Designing a nanobody against the YjbR protein of Actinopolymorpha

Target, YjbR: MTAEAPPSDDRQREELIESARIALKSAGYRSHPRVGMAGKQYGIEIPYPSLPEISVVLRCDRWDGRWVFRQTGCRPVADADDLETLIAWVKELVEPPYGIQP

Starting nanobody: EVQLVESGGGVVQPGGSLRLSCAASGFTSRYSVMYWYRQAAGIERELIASITSTGSTTYADSVKGRFTISRDNSENTMYLQMNSLRAEDTGLYYCVKRDLYVENNVIENPRYHWGQGTLVTVSS

Computed backbone of the complex, before any changes:
């Protein structure tokens, strides 16, 4: 198929990133695509709501033959098409703690 | 380990004031958010105020204008000034701290710490 840089992977990644960003927006979270030196999207940046100078950054990577979202150097947080798990992970990270007894 | 100790609770008349403190001991990160929650008997826990390490605050509508959250990062202490207290403010007030460990814009595992609570009773 393509020899040097398969456009289908870059296109798949871009589509997965855009789908995730739409779902995040619907759940109330701002996000931006992260773009590499070649001008291609590689991930999603989610500003921390109450500390916007820092962000959660998730890469959209191949992991054991499937597309996932993950932080650099970390195990996947969600399969890239499992938007419900992604949103739950983001919620737990950025929202105030909920319902837990001391 | 990080420990949170609340103080300042007590019995007060309606219209009165109290100041709660939450002292955190142990190592803390550069970025953190501290929270006050309250819980009245038979009611779900309510987030009433928050303050970030950079000073940004939020308040529940029920306390806005009457309560003021503040923090002293050098003493690792957060305060809640409660004015114009009402009977419905009665409850157990909890301090919560979330430390955000950040390296190269990456938030690693957040850590949550909960205090044991301090009781506020507003009665005639």
């Amino acid at each position: 198929m393509t020899a040097e840089a398969p456009p289908s992977d870059d296109r798949q990644r871009e589509e997965l990133i855009e789908s995730a960003r739409i779902a995040l927006k619907s759940a109330g979270y701002r996000s931006h695509p992260r773009v590499g030196m070649a001008g291609k999207q590689y991930g999603i940046e989610i500003p921390y709501p109450s500390l916007p100078e820092i962000s959660v950054v998730l890469r959209c990577d191949r992991w054991d033959g499937r597309w996932v979202f993950r932080q650099t150097g970390c195990r996947p947080v969600a399969d890239a098409d499992d938007l419900e798990t992604l949103i739950a992970w983001v919620k737990e990270l950025v929202e105030p703690p909920y319902g837990i007894q001391p | 380990e990080v420990q949170l100790v609340e103080s300042g609770g007590g019995v007060v008349q309606p219209g009165g004031s109290l100041r709660l403190s939450c002292a955190a001991s142990g190592f803390t990160s550069r970025y953190s958010v501290m929270y006050w929650y309250r819980q009245a008997a038979g009611i779900e826990r309510e987030l009433i105020a928050s303050i970030t390490s950079t000073g940004s605050t939020t308040y529940a509508d029920s306390v806005k204008g009457r309560f003021t959250i503040s923090r002293d990062n050098s003493e690792n202490t957060m305060y809640l000034q409660m004015n114009s207290l009402r009977a419905e403010d009665t409850g157990l007030y909890y301090c919560v701290k979330r430390d955000l460990y950040v390296e190269n814009n990456v938030i690693e595992n957040p850590r949550y710490h909960w205090g044991q609570g301090t009781l506020v009773t507003v009665s005639s």

The site combines a target loop carrying Y48, L51 and I54, the strand that follows, nearby Q71, and a helix end at L93 leading into P96 and P97. The nanobody covers this largely nonpolar surface with its three binding loops, CDR1 to CDR3, and part of its framework. Numbering is sequential along each chain.

None of these nanobodies has been made or assayed; all structures and binding effects are predictions. Each variant introduces substitutions into the template, meaning the best binder so far.

1. Problem: Binder I107, in CDR3, lies against target I54, V56 and L93, and its backbone hydrogen-bonds to Q71. What does I107F do? Solution: Predicted affinity falls sharply, and the template stays. The variant cannot be placed reliably on the target. A rigid aromatic ring may be too bulky for the space isoleucine fills.

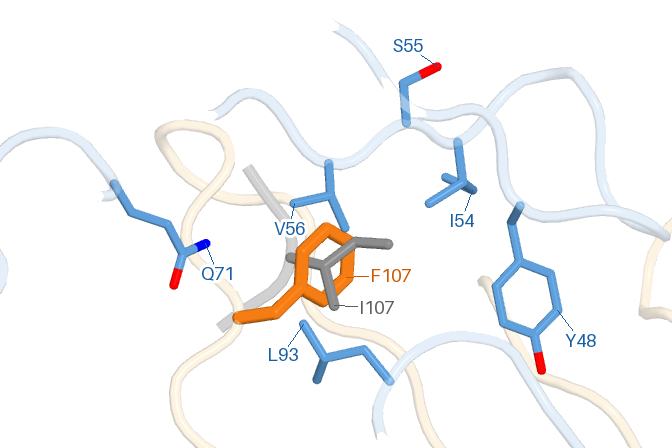
I107F, with the old side chain in gray, the new one in orange, and target Y48, I54, V56, Q71 and L93 in blue. Here and below, any dashes link polar atoms that lie close in one sampled model; a bond that most other predictions lack is treated as absent in the text.

2. Problem: In CDR3, N105 grazes target S55 and V57, while Y112 rests on target P97 and hydrogen-bonds to the E92 backbone. How do N105G and Y112I fare together? Solution: The variant is predicted to bind more tightly and becomes the template. G105 forms a backbone-to-backbone hydrogen bond with target V57, and I112 keeps only the proline contact. Glycine's flexibility may help the loop meet the strand, though neither substitution is isolated.

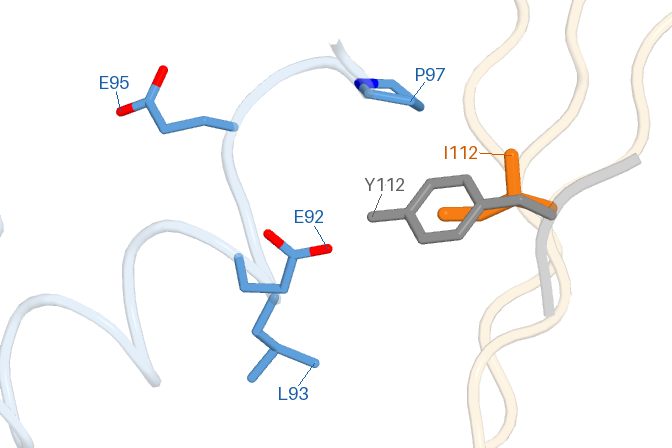
Y112I beside target E92, L93, E95 and P97.

3. Problem: Y31 in CDR1 covers target L51, E53 and I54, and V106 in CDR3 touches target Q71. What follows from Y31I with V106N? Solution: The predicted effect is negative, so both are dropped. N106 adds a hydrogen bond to the target T72 backbone, but I31 reaches only target I54, which binder L100 stops touching. The lost packing may outweigh the new bond.

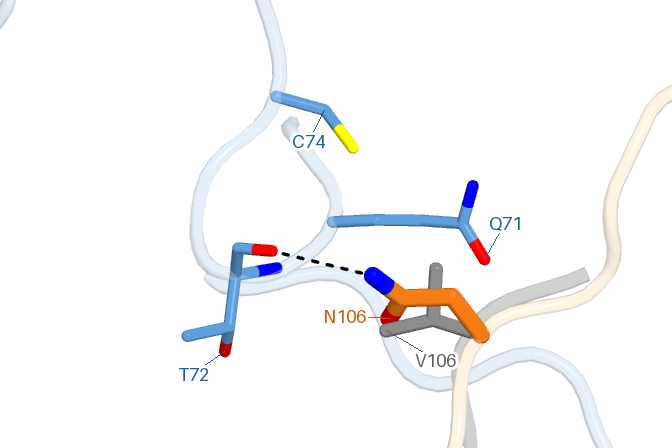
V106N with target Q71, T72 and C74.

4. Problem: R98 in CDR3 hydrogen-bonds to target Y48 and the backbone of E92 and E95, and leans on P97. What happens with R98Y? Solution: It is predicted to destabilize the complex greatly and is not kept. The tyrosine contacts target Y48 and L93 and bonds to the L93 backbone, while binder I107 also reaches Y48. In this template, those gains apparently fail to replace arginine's charge and hydrogen bonds.

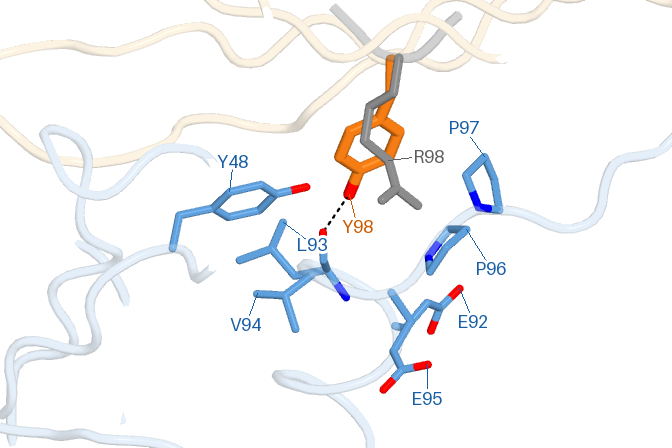
R98Y among target Y48 and E92 through P97.

5. Problem: Binder R98 thus still links target Y48 to the backbone at the helix end. What about R98K? Solution: Predicted affinity rises, and K98 enters the template. Lysine keeps the contacts with target Y48, E95 and P97, and bonds to the backbone of L93 in place of E92. Carbonyls at a helix end welcome positive charge, and the compact amine may fit them better than arginine's broad tip.

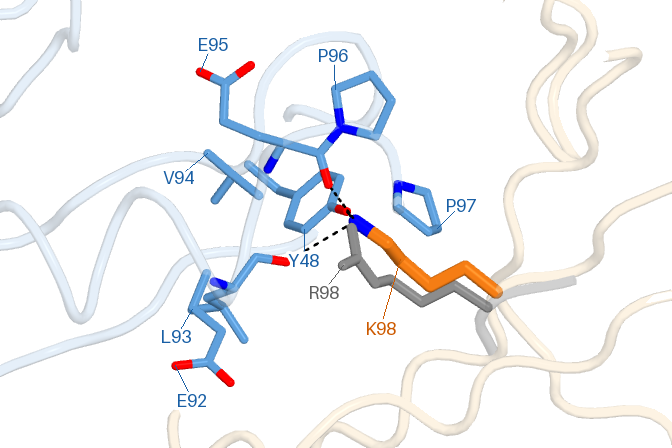
R98K with target Y48, E92, L93, E95 and P97.

6. Problem: S53 in CDR2 only brushes target L51, whereas L100 in CDR3 sits against target Y48 and I54. What do S53M and L100F do? Solution: The pair is predicted to be strongly deleterious and is discarded. No dependable model of the complex emerges. Both side chains grow, so crowding is plausible at either position.

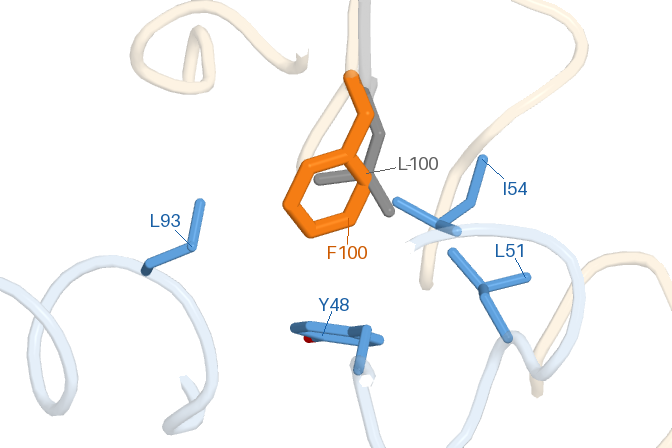
L100F near target Y48, L51, I54 and L93.

7. Problem: Y35 in CDR1 lies on target P96 and P97, and binder K98 bonds to target Y48 and the L93 and E95 backbone. How does Y35F with K98F compare? Solution: The variant is predicted to bind far more weakly, leaving the template unchanged. Its placement is uncertain. Phenylalanine cannot supply lysine's side-chain hydrogen bonds, although the hydroxyl removed from position 35 could also matter.

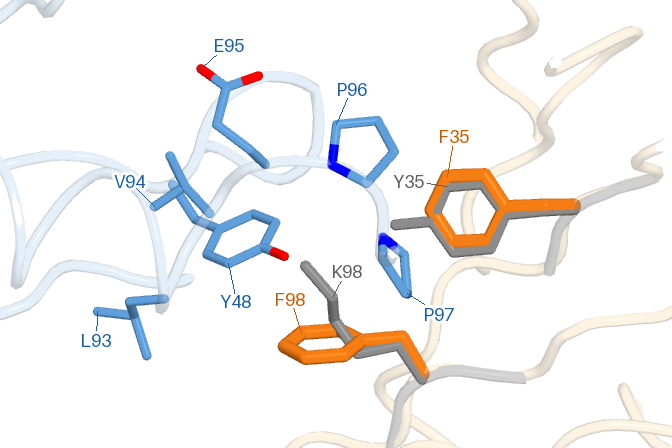
K98F and Y35F laid onto the earlier design's pose, with target Y48 and L93 through P97.

8. Problem: T52 in CDR2 contacts target S50 and L51, while binder K98 joins target Y48 to the helix end. What comes of T52V with K98Y? Solution: The pair is predicted to be roughly neutral, and the template stays. V52 keeps threonine's contacts, and the tyrosine sits as in variant 4. CDR3 rearranges: G105 bonds to target S55 instead of V57, V106 moves from target Q71 to V57, and I107 gains target Y48. Binder T54 loses target L51. The valine or the rearrangement may offset losing lysine, so tyrosine's cost seems to depend on context.

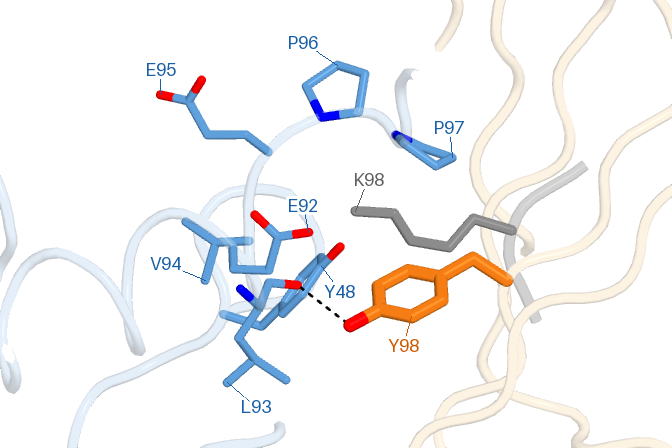
K98Y beside target Y48 and E92 through P97.

9. Problem: The ring of binder Y35 meets target P96 and P97. What is the effect of Y35R? Solution: The predicted effect is strongly negative, and tyrosine is retained. Although no trustworthy arrangement is available to inspect, aromatic faces generally pair well with proline rings, and flexible, charged arginine is probably a poor substitute.

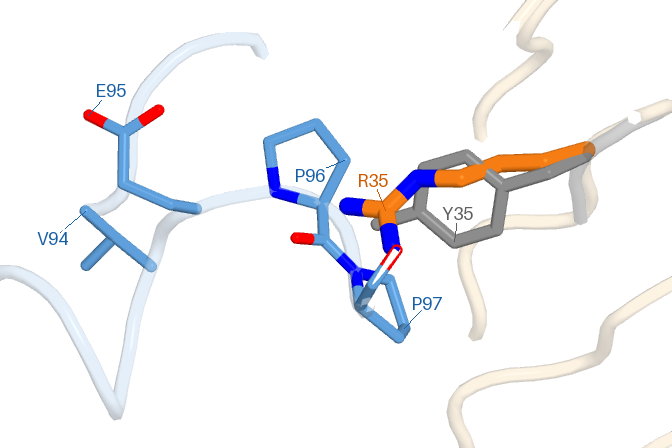
Y35R laid onto the earlier design's pose, near target V94, E95, P96 and P97.

10. Problem: In CDR3, I107 touches target V56 and L93 and bonds through its backbone to Q71, while E108 scarcely reaches target L93. What do I107M and E108Y bring? Solution: They are predicted to stabilize the complex, and both join the template. M107 lies against target Y48 and L93, keeps the Q71 bond and pairs with the S55 backbone. Y108 rests on target Q71. Binder G105 switches its bond from target V57 to S55, and V106 moves from target Q71 to V57. Closer strand pairing and the added ring may both contribute.

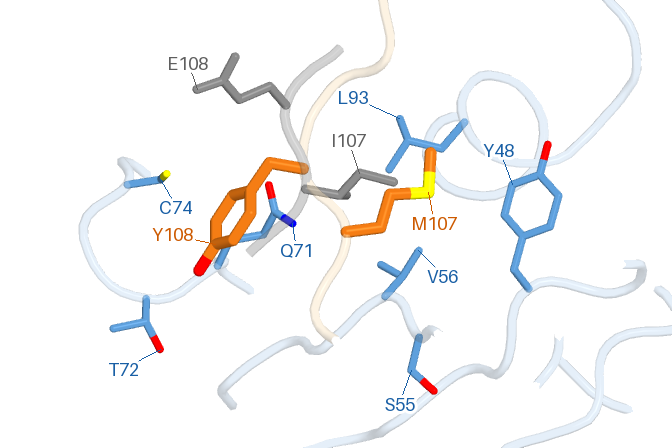
I107M and E108Y with target Y48, S55, V56, Q71 and L93.

11. Problem: Binder Y31 covers target E53 and I54, and T54 in CDR2 touches target L51. How do Y31G and T54D fare? Solution: Predicted affinity falls, and neither is kept. G31 makes no lasting contact, while D54 still touches target L51 but brings a negative charge near E53. Lost packing and charge repulsion are both plausible causes.

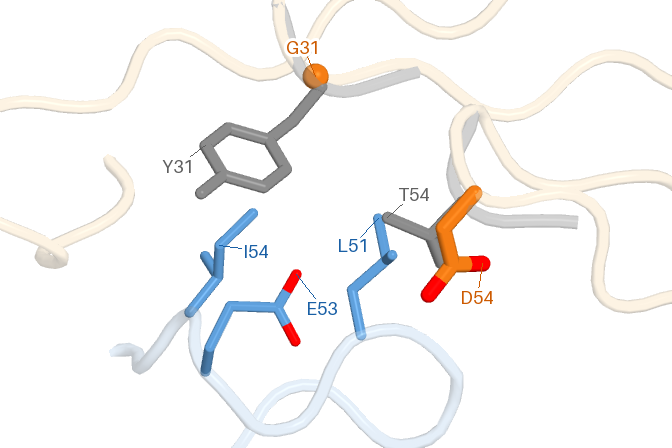
T54D and Y31G beside target L51, E53 and I54.

12. Problem: Binder G105 and M107 both pair with the target S55 backbone, and M107 also contacts target Y48, Q71 and L93. What happens on reverting them with G105N and M107I? Solution: Predicted affinity is about unchanged, so the template stands. The backbone bonds survive, and I107 nestles against target Y48, I54 and S55. With Y108 present, the strand pairing apparently does not require glycine and methionine.

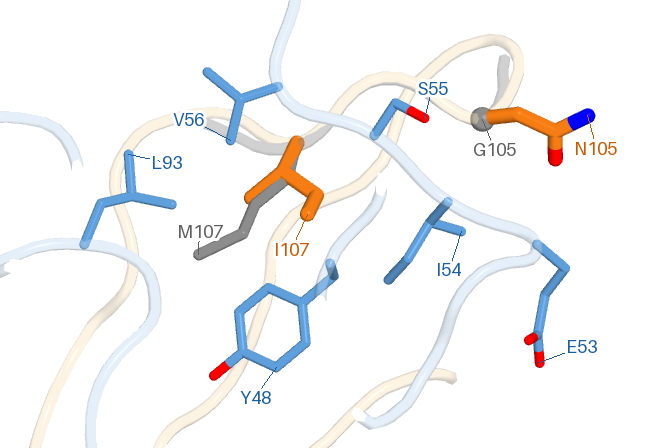
M107I and G105N with target Y48, I54, S55, V56 and L93.

13. Problem: V33 in CDR1 touches target Y48, which binder K98 also engages along with the helix end. What results from V33Q with K98Y? Solution: The variant is predicted to bind much more weakly and is set aside. It has no reliably modelled position. Changing two neighbors of target Y48 may disrupt that patch, but given variant 8, tyrosine cannot simply take the blame.

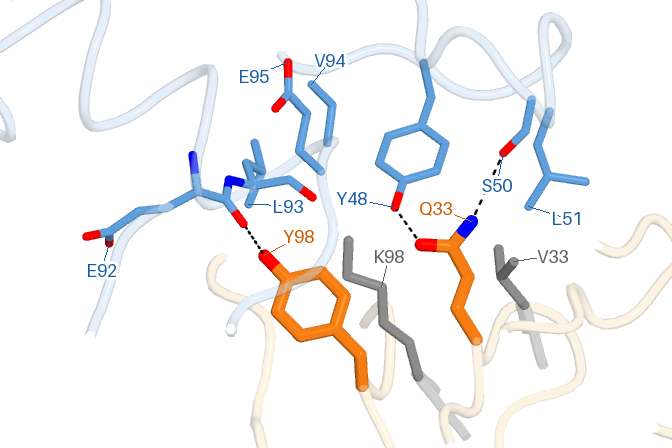
K98Y and V33Q among target Y48, S50, L51, L93 and E95.

14. Problem: S32 in CDR1 makes only glancing contact with target L51. What does S32F change? Solution: It is predicted to be essentially neutral and is not adopted. Phenylalanine also just skims target L51, suggesting that this position offers little additional surface to bury.

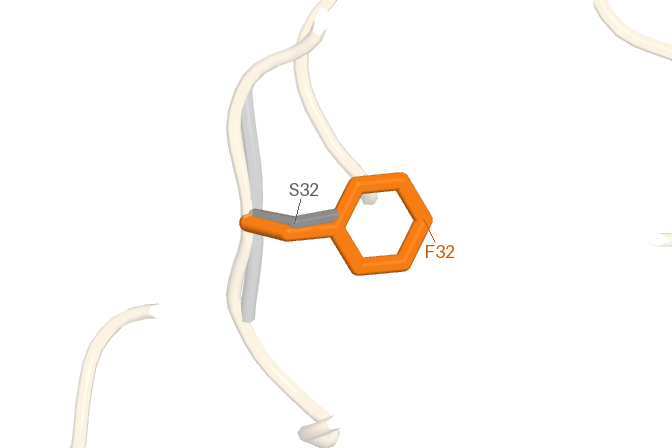
S32F, with no target residue close enough to be drawn.

15. Problem: Binder M107 contacts target Y48, S55, Q71 and L93, and binder Y108 lies on target Q71. How does M107I with Y108L fare? Solution: The pair is predicted to be deleterious and is dropped. I107 touches target I54, V56 and L93 and keeps the Q71 bond but lacks the S55 bond, while L108 finds no steady partner. Since variant 12 tolerates isoleucine, losing the tyrosine is the likelier cause, though no variant isolates it.

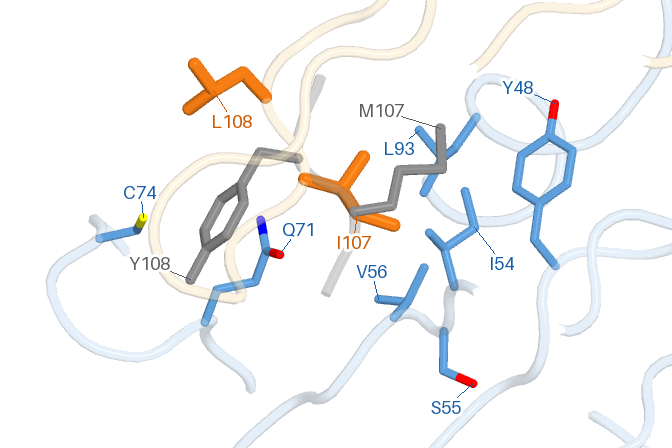
M107I and Y108L near target I54, S55, V56, Q71 and L93.

16. Problem: Binder T52 sits against target S50 and L51, and binder G105 bonds to the target S55 backbone. What follows from T52N with G105P? Solution: Predicted affinity falls steeply, and the template is kept. The nanobody shifts, neither new residue holds a contact, and binder Y31 and T54 lose their hold on the target loop. Proline restricts the backbone and lacks an amide hydrogen, so it may break the strand pairing; N52 could contribute too.

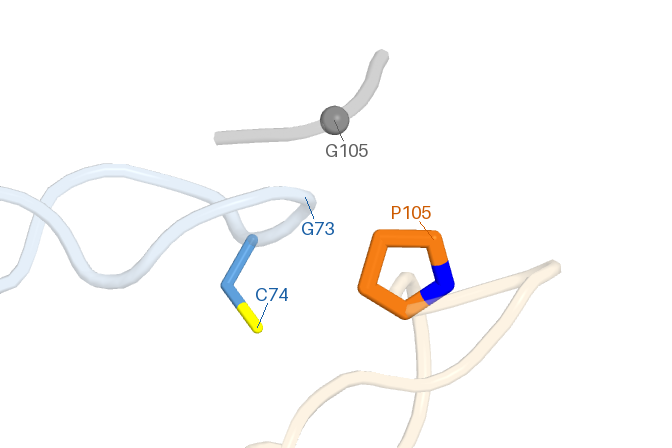
G105P, with the old binder laid onto the new pose, near target G73 and C74.

17. Problem: Binder V33 meets target Y48, and binder Y108 meets target Q71. What do V33P and Y108V do? Solution: They are predicted to destabilize the complex severely and are not carried forward. Without a credible bound structure, contacts cannot explain the result. Proline might distort CDR1, and valine might be too short to reach target Q71.

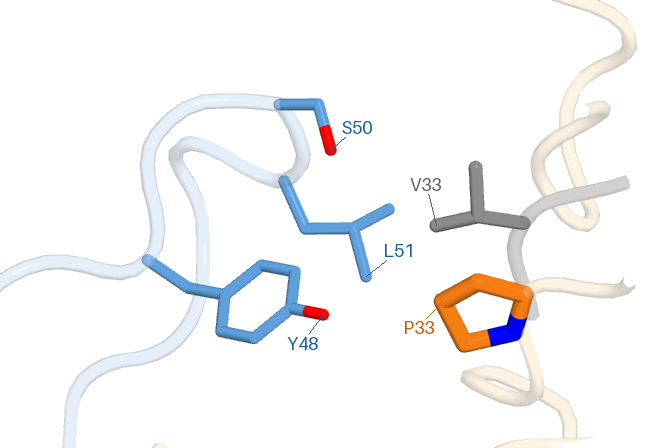
V33P beside target Y48, S50 and L51.

The best design overall is variant 10, which carries R98K, N105G, I107M, E108Y and Y112I. It is predicted to bind far more tightly than the starting nanobody, and its interface is modelled with confidence.

Final nanobody: EVQLVESGGGVVQPGGSLRLSCAASGFTSRYSVMYWYRQAAGIERELIASITSTGSTTYADSVKGRFTISRDNSENTMYLQMNSLRAEDTGLYYCVKKDLYVENGVMYNPRIHWGQGTLVTVSS

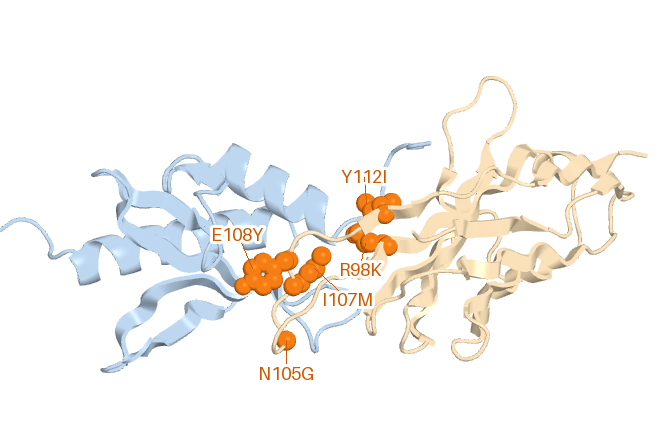
The whole final complex, with the target in pale blue, the binder in pale orange, and side chains that differ from the start as orange spheres.

For this target, the predictions favor lysine at binder position 98, linking target Y48 to the backbone at the helix end. They also favor a CDR3 whose backbone pairs with target S55 through positions 105 and 107, with methionine or isoleucine at 107 and probably tyrosine at 108 against target Q71.

Around these, the favored design relies mostly on packing. Binder Y35, L47 and I112 cover the target prolines, Y37 bonds to the target P97 backbone, and framework R45, Y94 and W114 meet target I100. Aliphatic V33 and L100 on the binder flank target Y48, while uncharged Y31, T52 and T54 cover the target loop from S50 to I54.

The predictions argue directly against phenylalanine at binder position 107 and arginine at 35, and in most settings against an aromatic ring at 98. Paired substitutions also suggest, less firmly, avoiding proline at 33 or 105, smaller side chains at 31 or 108, extra bulk at 53 or 100, and negative charge near target E53.